Substitutions at the interface between a nanobody and a DUF503 protein

A lone tyrosine, set among leucines on a strand beside a helix, marks the site studied here on a DUF503 domain-containing protein from the Terrabacteria group. All structures and all gains or losses in binding are computed predictions, with no measurement to confirm them.

Target sequence: MVIGVLQVELTLPASNSLKDKRRLVKSLLDRLHNQFNVAAAEIDAQDNYRRAHLAVTCVSSEAKHANQILSHVMSTVDRESEMVVVHYDLELR

Starting nanobody: QVQLQESGGGLVQAGGSLRLSCTTSGRGILGLSVSWFRQAPGEEREFVGAIGWIAGFLDYADSVKGRFTISRDNAKNTFYLQMNSLKTEDTAVYYCAAAVGTDGRAPSDWDYWGQGTQVTVSS

Predicted starting complex, target first:
């Protein structure tokens, strides 16, 4: 059993309120849930409208498969026009 | 759009060493795996090796194992091919290629390609 854990720290330069942030984060999380077999959530910085800290996890029998999923997740996040990745951490357990 | 640029090619004597670089730029470069291919005149592109996005996912063709090493510098968005103990048979145009989450060895498994850099190994 392999568990992949991707954490991503984002800035949201165009966000001017917690309402703006919630809309942006929800849109991203919905897309991740729709496109990939992952669990994804905001895990910190909930009261900061210019930042988001997300965690995305998957389970697989093979490390290659977990890498493929989380590589595509990361590519999706990196392509978001209203968010900028400032830090990430990837762990396979 | 992801763009790749190779550099570091040149003329080197058999037994020598050379390091190639592949710099990635553009949107969507996070999550990329990178590979090296080579092509000698009149031959098809040959897989040399690849490095996955996750550290420790390295794959090498049998013909280069123990002589070539692939590494990356995330701060510079740059991938390296260190070529040691070079042979005249290593003479080719070397290409870097990239794709999200691939582990394939065929050229068709890779989406983005550099223009290539010439390596010539003299006897």
């Amino acid at each position: 059993m392999v568990i992949g854990v991707l954490q991503v720290e984002l800035t949201l330069p165009a966000s001017n309120s917690l309402k703006d942030k919630r809309r942006l984060v929800k849109s991203l999380l919905d897309r991740l849930h729709n496109q990939f077999n992952v669990a994804a959530a905001e895990i910190d910085a909930q009261d900061n409208y210019r930042r988001a800290h997300l965690a995305v996890t998957c389970v697989s029998s093979e490390a290659k498969h977990a890498n493929q999923i989380l590589s595509h997740v990361m590519s999706t996040v990196d392509r978001e026009s209203e968010m900028v990745v400032v830090h990430y951490d990837l762990e396979l357990r | 759009q992801v763009q790749l640029q190779e550099s570091g090619g040149g003329l080197v004597q058999a037994g020598g060493s050379l390091r190639l670089s592949c710099t990635t730029s553009g949107r969507g470069i996070l999550g990329l795996s990178v590979s090296w291919f080579r092509q000698a005149p009149g031959e098809e592109r040959e897989f040399v090796g690849a490095i996955g996005w996750i550290a420790g996912f390295l794959d090498y063709a049998d013909s280069v194992k123990g002589r070539f090493t692939i590494s990356r510098d995330n701060a510079k968005n740059t991938f390296y091919l260190q070529m040691n103990s070079l042979k005249t048979e290593d003479t080719a145009v070397y290409y870097c290629a990239a794709a999200v989450g691939t582990d394939g060895r065929a050229p068709s498994d890779w989406d983005y390609w550099g223009q290539g850099t010439q390596v010539t190994v003299s006897s």

Numbering runs sequentially along each chain, without an antibody scheme. Initially, the binder's CDR1 loop lies against target M74, D78 and R79, CDR2 reaches from the helix to target Y88, L90 and L92, and CDR3 rests on the helix. Every substitution is in the binder, and each variant is made from and compared with the best design so far.

1. I54H/Y112E replaces a CDR2 isoleucine that lies against target N67, L90 and L92, and a CDR3 tyrosine that grazes target R79. The pair is predicted to be harmless but brings no gain and is not kept. H54 retains only target L90 and E112 has no steady partner, although a new hydrogen bond from binder W53 to target N67 may compensate.

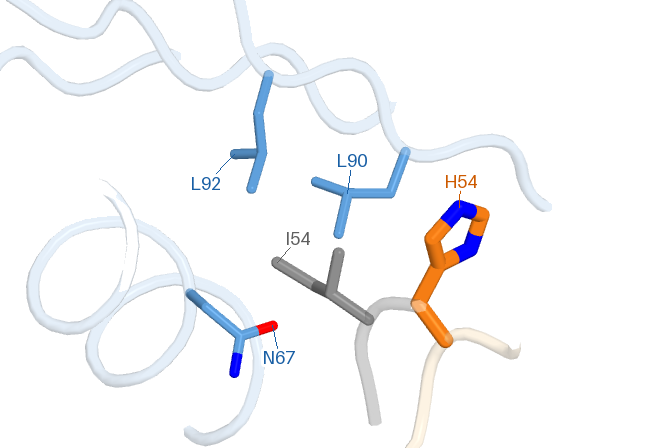
I54H is shown with the old side chain in gray, the new one in orange, and target N67, L90 and L92 in blue. These views use one predicted model apiece and draw its polar contacts as dashes; only those that persist from model to model count as bonds in the text.

2. F57L exchanges the CDR2 ring resting on target A63 and K64 for leucine. By the model, this variant is more likely to bind, and it becomes the best design so far. L57 keeps both contacts and adds target N67, while binder W53 reaches target L6, which suggests that the loop settles more closely.

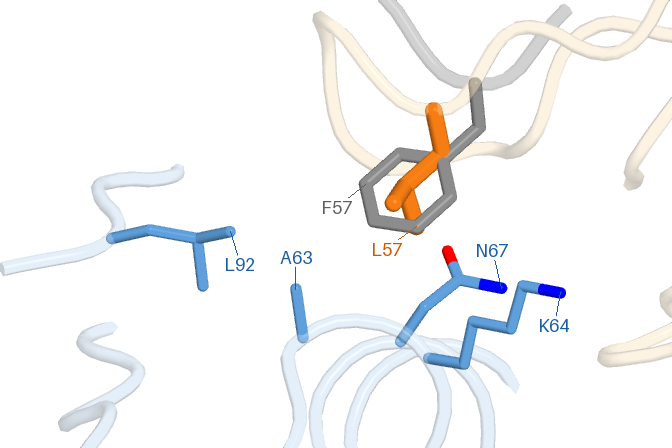
F57L is shown beside target A63, K64, N67 and L92.

3. In CDR1, L30T alters a leucine that contacts target M74, D78 and V85 and hydrogen-bonds to D78 through its backbone. The substitution is predicted to be harmful and is dropped. Threonine still bonds to target D78 and meets Y88, but loses V85. A shorter, polar side chain probably fills this hydrophobic patch less well.

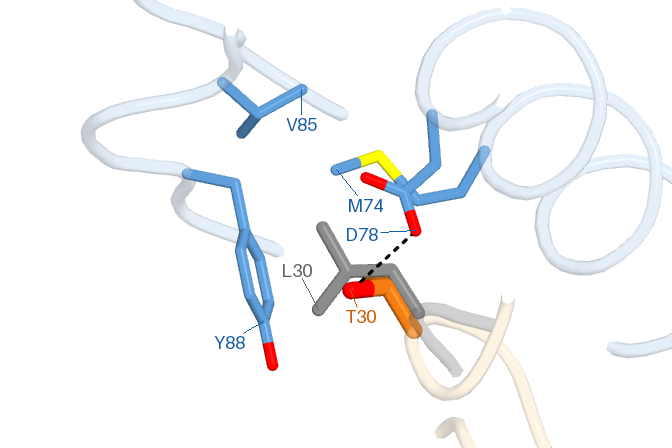
L30T appears with target M74, D78, V85 and Y88.

4. I54L moves the branch point of the side chain facing target N67, L90 and L92. The variant is about as likely to bind, by the model, so isoleucine stays. Leucine preserves those contacts and the backbone bond to target N67 and adds A66, apparently doing much the same job.

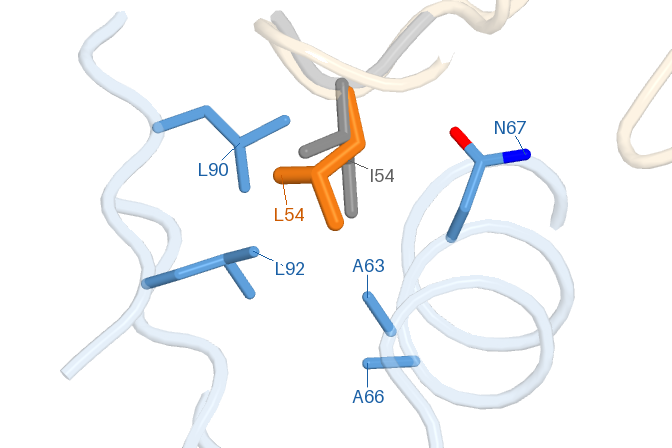
Target A63, A66, N67, L90 and L92 surround I54L.

5. G52R puts a long, charged side chain on a CDR2 glycine that only brushes target N67. The model finds this variant less likely to bind, and it is set aside. No reliable bound arrangement emerges, so contacts cannot explain the result.

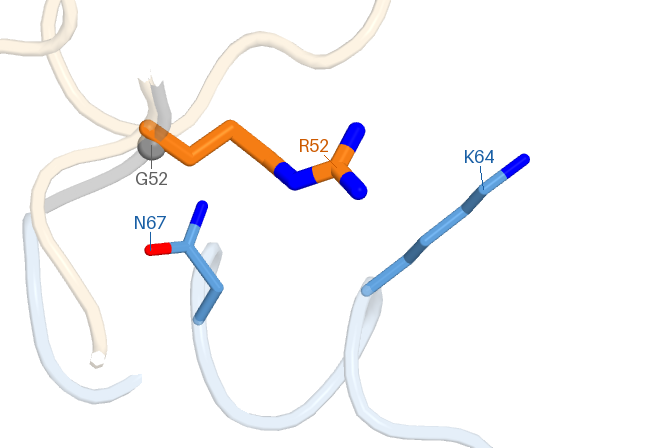
G52R is drawn with target K64 and N67.

6. W53I/G101Y changes the CDR2 tryptophan spread across target L6, L70, S71, M74, Y88 and L90, and a CDR3 glycine that skims the helix. Together they are predicted to be harmful, and neither is kept. Of that surface, I53 covers only S71, M74 and L90, while Y101 meets target H72. Either lost packing or added bulk in CDR3 could be responsible.

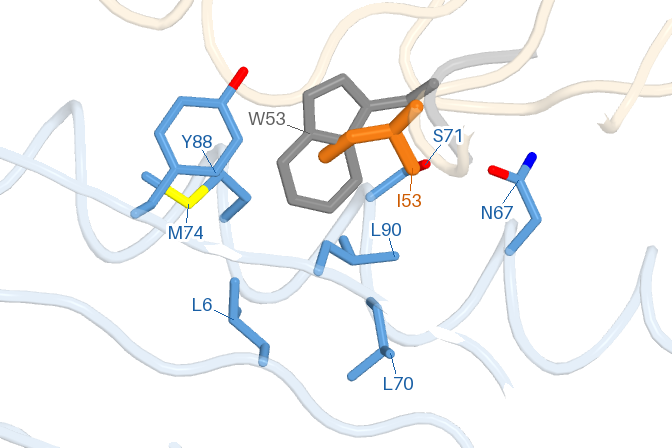
W53I is shown among target L6, N67, L70, S71, M74, Y88 and L90.

7. L30I/I54L exchanges two side chains for their isomers, one facing target M74, D78 and V85 and the other target N67, L90 and L92. Binding becomes less likely, by the model, and the variant is discarded. I30 gains target Y88 but loses V85 and the backbone bond to D78. Since I54L alone is harmless, L30I is the probable cause. Like threonine, isoleucine branches next to the backbone, which may fit poorly here.

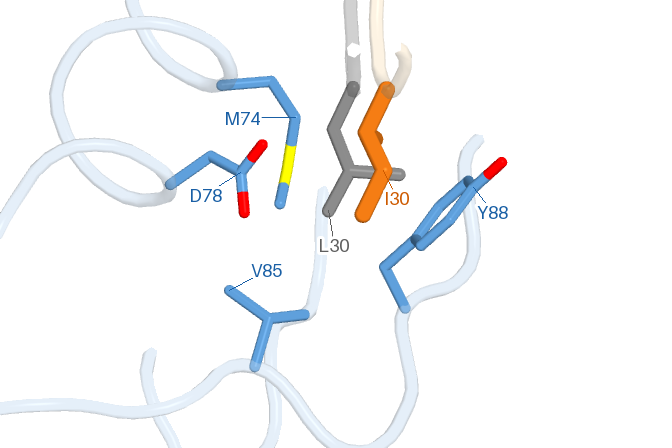
L30I appears beside target M74, D78, V85 and Y88.

8. G52R/W53G places arginine at the glycine near target N67 and removes the tryptophan covering target L6, L70, S71, M74, Y88 and L90. This variant is far more likely to bind, by the model, and becomes the best design so far. R52 bonds to target N67 through its backbone, and G53 makes little contact. Binder I54 shifts its packing from target N67 and L92 toward S71 and Y88, gaining a backbone bond to S71. The loop seems to rearrange, with I54 taking over part of the tryptophan's place. G52R alone is harmful, so the gain requires W53G, although W53G is not tested by itself.

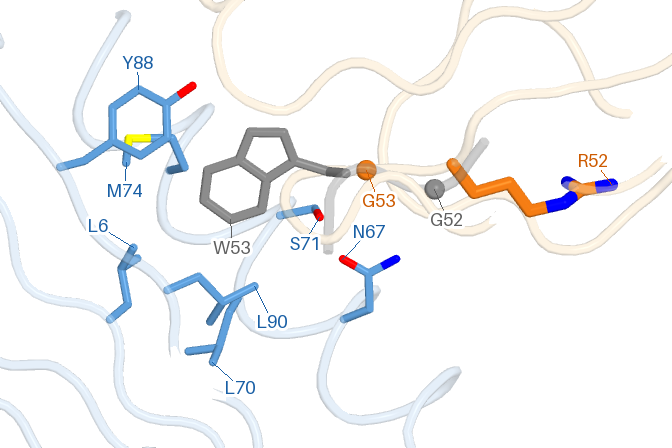
G52R/W53G is shown with target L6, N67, L70, S71, M74, Y88 and L90.

9. R27L/D103P replaces a CDR1 arginine hydrogen-bonded to the backbone of target R79, and a CDR3 aspartate now only grazing target K64 and Q68. The combination is predicted to be harmful and is left behind. L27 loses the bond, P103 has no lasting contact, and binder G101 gives up its backbone bond to target Q68, which binder T102 now touches. Either lost bond could matter.

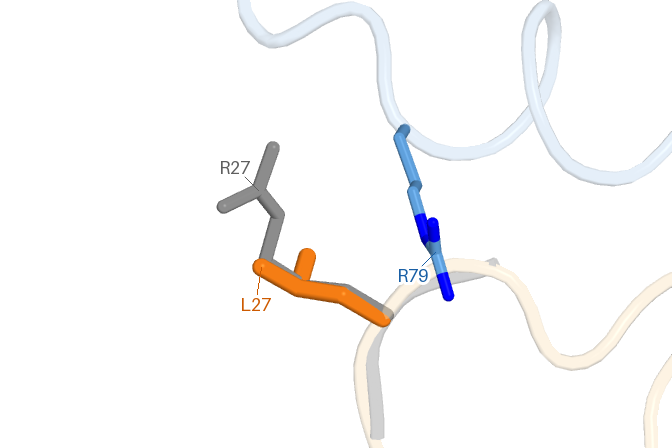
R27L is drawn next to target R79.

10. R27W/V100Q changes the same arginine along with the CDR3 valine resting on target H72 and S75. By the model, the result is less likely to bind, so both original residues stay. W27 finds no stable partner, whereas Q100 keeps target H72 and hydrogen-bonds to S75. Loss of the arginine is a plausible cause shared with the previous variant, but neither variant isolates it.

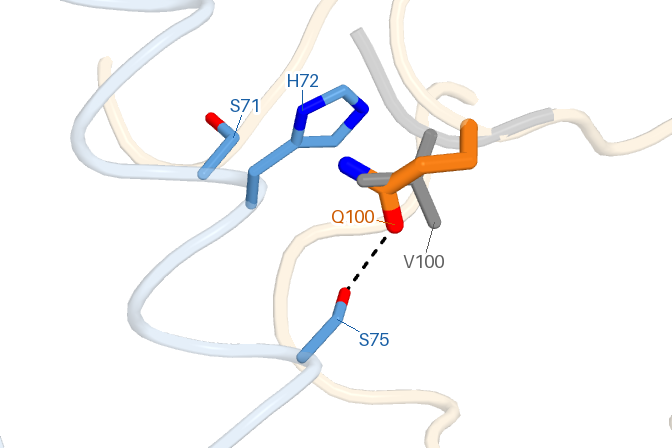
V100Q appears with target S71, H72 and S75.

11. L57F restores phenylalanine where leucine now touches target K64 and N67. The reversal is predicted to be helpful and is carried forward. The ring holds both contacts and adds target A63 and L92. Binder I54 left target L92 in variant 8, which may explain why the larger residue is now preferred, whereas leucine is favored in the original loop.

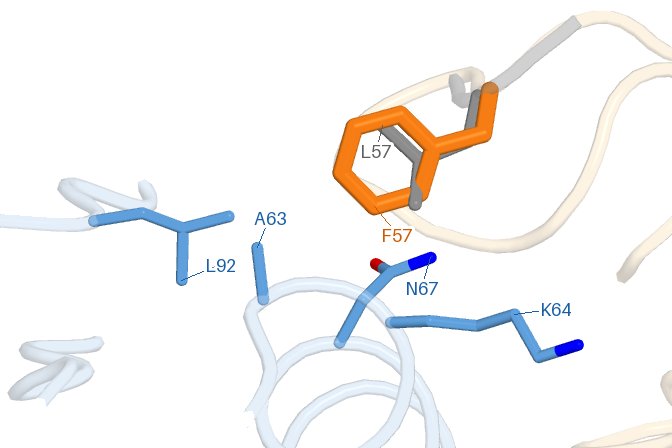
Target A63, K64, N67 and L92 are drawn around L57F.

12. I54V shortens the side chain now lying on target S71, M74, Y88 and L90. The substitution is predicted to be harmless, though it is not adopted. Valine keeps these contacts and the backbone bonds to target N67 and S71, so the extra carbon appears dispensable.

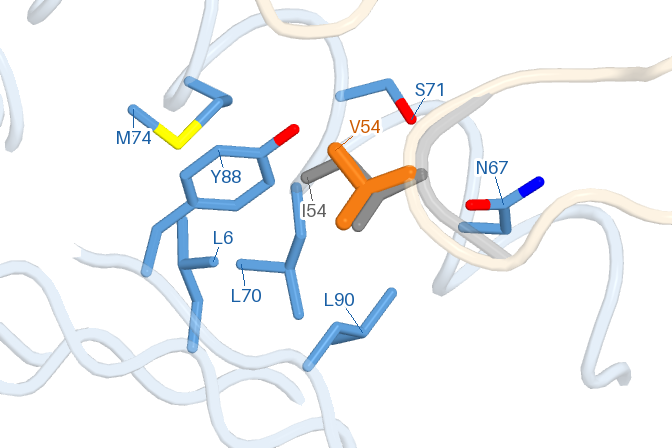
I54V is shown among target L6, N67, L70, S71, M74, Y88 and L90.

13. G31H adds a ring to a CDR1 glycine that lightly touches target S71 and M74. The model makes this variant far less likely to bind, and glycine stays. Histidine contacts target S71, M74 and S75, but binder G28 and I29 lose backbone bonds to target S75 and D78 respectively, and binder L30 leaves target M74. The added bulk probably pushes CDR1 off the helix.

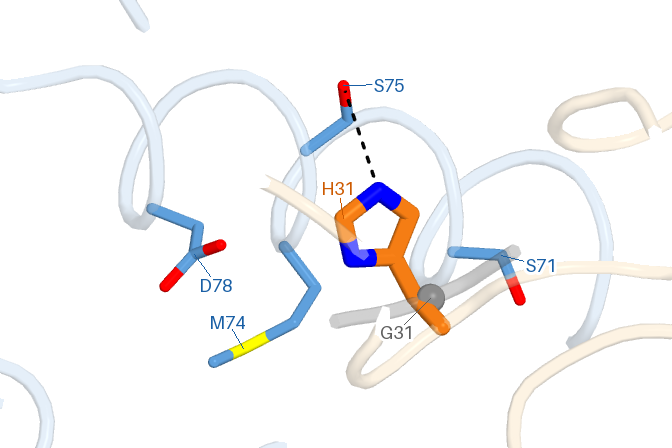
G31H appears beside target S71, M74, S75 and D78.

14. I54L returns, this time with isoleucine facing target S71, M74, Y88 and L90. Predicted binding is essentially unchanged, and the best design so far stands. Leucine keeps the same contacts and reaches target L6, while binder L30 loses target Y88. This patch seems to accept several aliphatic shapes.

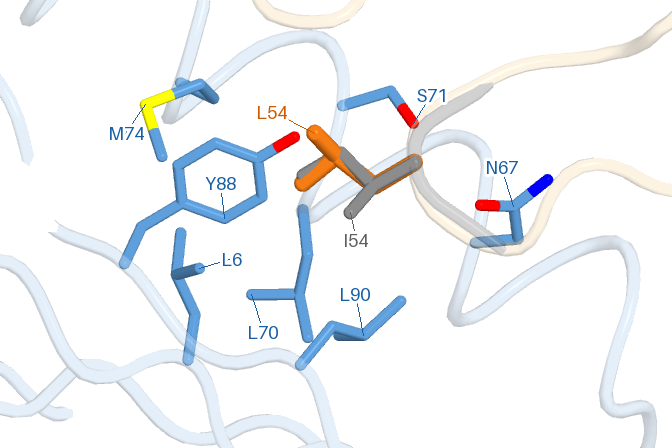
I54L is drawn with target L6, N67, L70, S71, M74, Y88 and L90.

15. R52E reverses the charge of a residue whose backbone bonds to target N67. The change is predicted to be harmless, with no advantage that would displace arginine. Glutamate preserves the bond and forms a salt bridge with target K64, and binder D103 gains a hydrogen bond to target Q68. Backbone placement appears to matter more here than the sign of the charge.

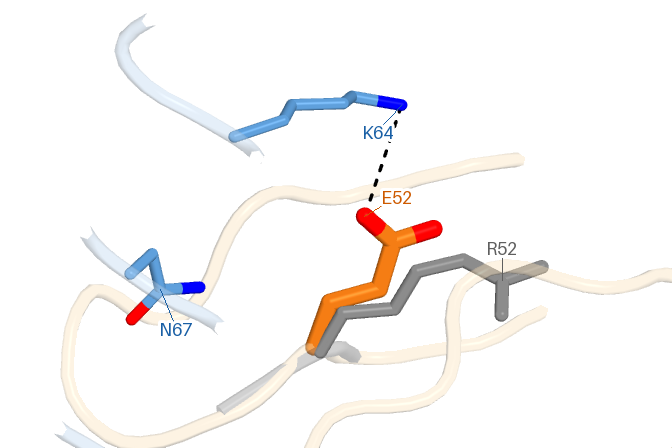
R52E is shown next to target K64 and N67.

16. A55N/V100L enlarges a CDR2 alanine that touches target N67 and bonds to it through the backbone, as well as the valine on target H72 and S75. The variant is less likely to bind, by the model, and is not retained. N55 adds target L90 and L92, L100 keeps the valine's partners, and binder N74 bonds to target Y88. A polar amide against leucines may be costly, but the two substitutions cannot be separated.

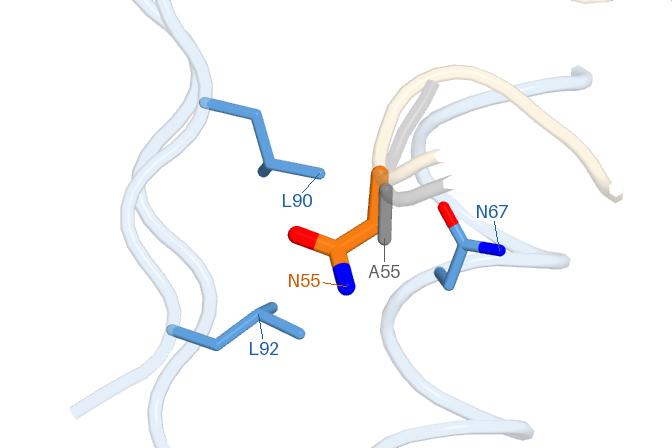
A55N appears with target N67, L90 and L92.

17. G28H/G53T gives side chains to two glycines, the first bonded through its backbone to target S75 and D78, the second skimming target N67 and S71. The pair is predicted to be very harmful and is dropped. H28 bonds to the backbone of target D78 and touches R79, and the T53 backbone bonds to target N67 and S71. However, binder positions 28 and 30 both lose their bonds to target S75. This suggests a displaced CDR1, though either substitution may contribute.

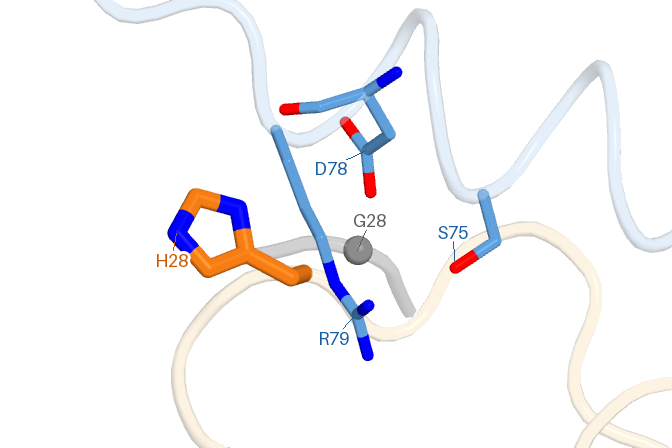
G28H is drawn beside target S75, D78 and R79.

18. T102P introduces a rigid proline at a CDR3 position that just brushes target Q68. By the model, binding is neither more nor less likely, and threonine remains. Proline makes the same marginal contact, as might be expected at the edge of an interface.

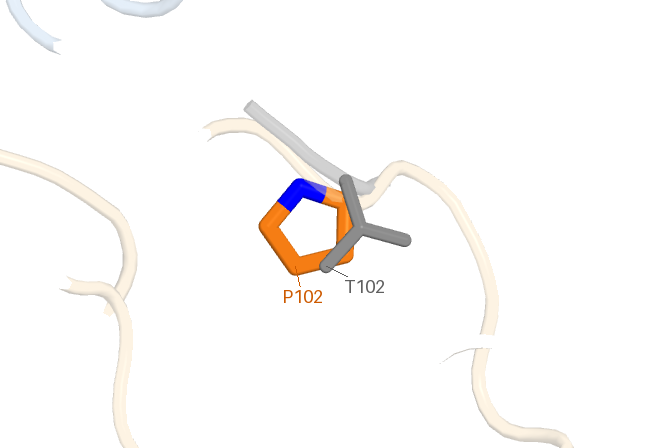
T102P is shown with no target residue near enough to draw.

19. A55L places a larger hydrophobic residue at the alanine against target N67. The substitution is predicted to be harmful and is not kept. Leucine reaches target L90 and L92, and binder I54 and N74 gain contacts, but binder F57 loses target L92 and binder G28 loses its bond to target S75. Taken with variant 16, this suggests that a larger residue here disturbs the fit whatever its polarity.

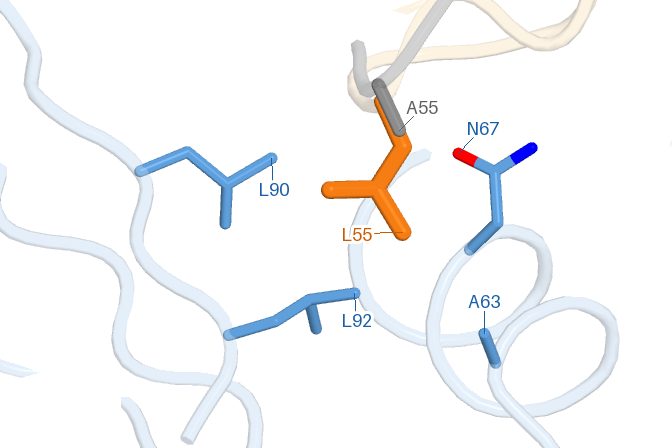
A55L appears among target A63, N67, L90 and L92.

The best design overall is variant 11, which differs from the start only by G52R/W53G, since position 57 has reverted. By the model it is far more likely to bind than the starting nanobody, and its interface is predicted with confidence.

Final sequence: QVQLQESGGGLVQAGGSLRLSCTTSGRGILGLSVSWFRQAPGEEREFVGAIRGIAGFLDYADSVKGRFTISRDNAKNTFYLQMNSLKTEDTAVYYCAAAVGTDGRAPSDWDYWGQGTQVTVSS

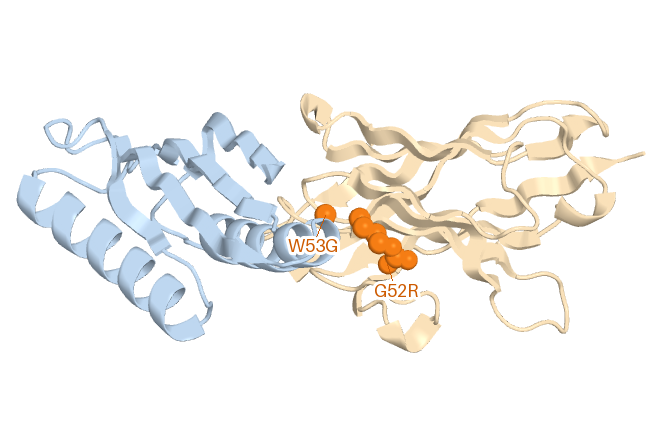
The whole final complex is shown with the target in pale blue, the binder in pale orange, and side chains that differ from the start as orange spheres.

The predictions favor a binder whose backbone lies close along the target helix. Binder positions 28 to 30 hydrogen-bond to target S75 and D78, positions 52, 54 and 55 to target N67, position 54 also to target S71, and G101 to target Q68. Hydrophobic side chains complete the interface: leucine at binder position 30 reaches target M74 and V85, isoleucine, valine or leucine at 54 covers target Y88 and L90, and phenylalanine at 57 reaches target L92 once CDR2 carries R52 and G53. With glycine at 53, position 52 accepts either charge. Binder R27 and V100 are best retained, although the evidence comes only from paired substitutions.

The predictions disfavor threonine or isoleucine at binder position 30, arginine at 52 beside tryptophan at 53, and added bulk where the loops approach the target. They favor keeping G31, A55 and probably G28 small, because larger residues there gain contacts of their own while their neighbors can lose theirs.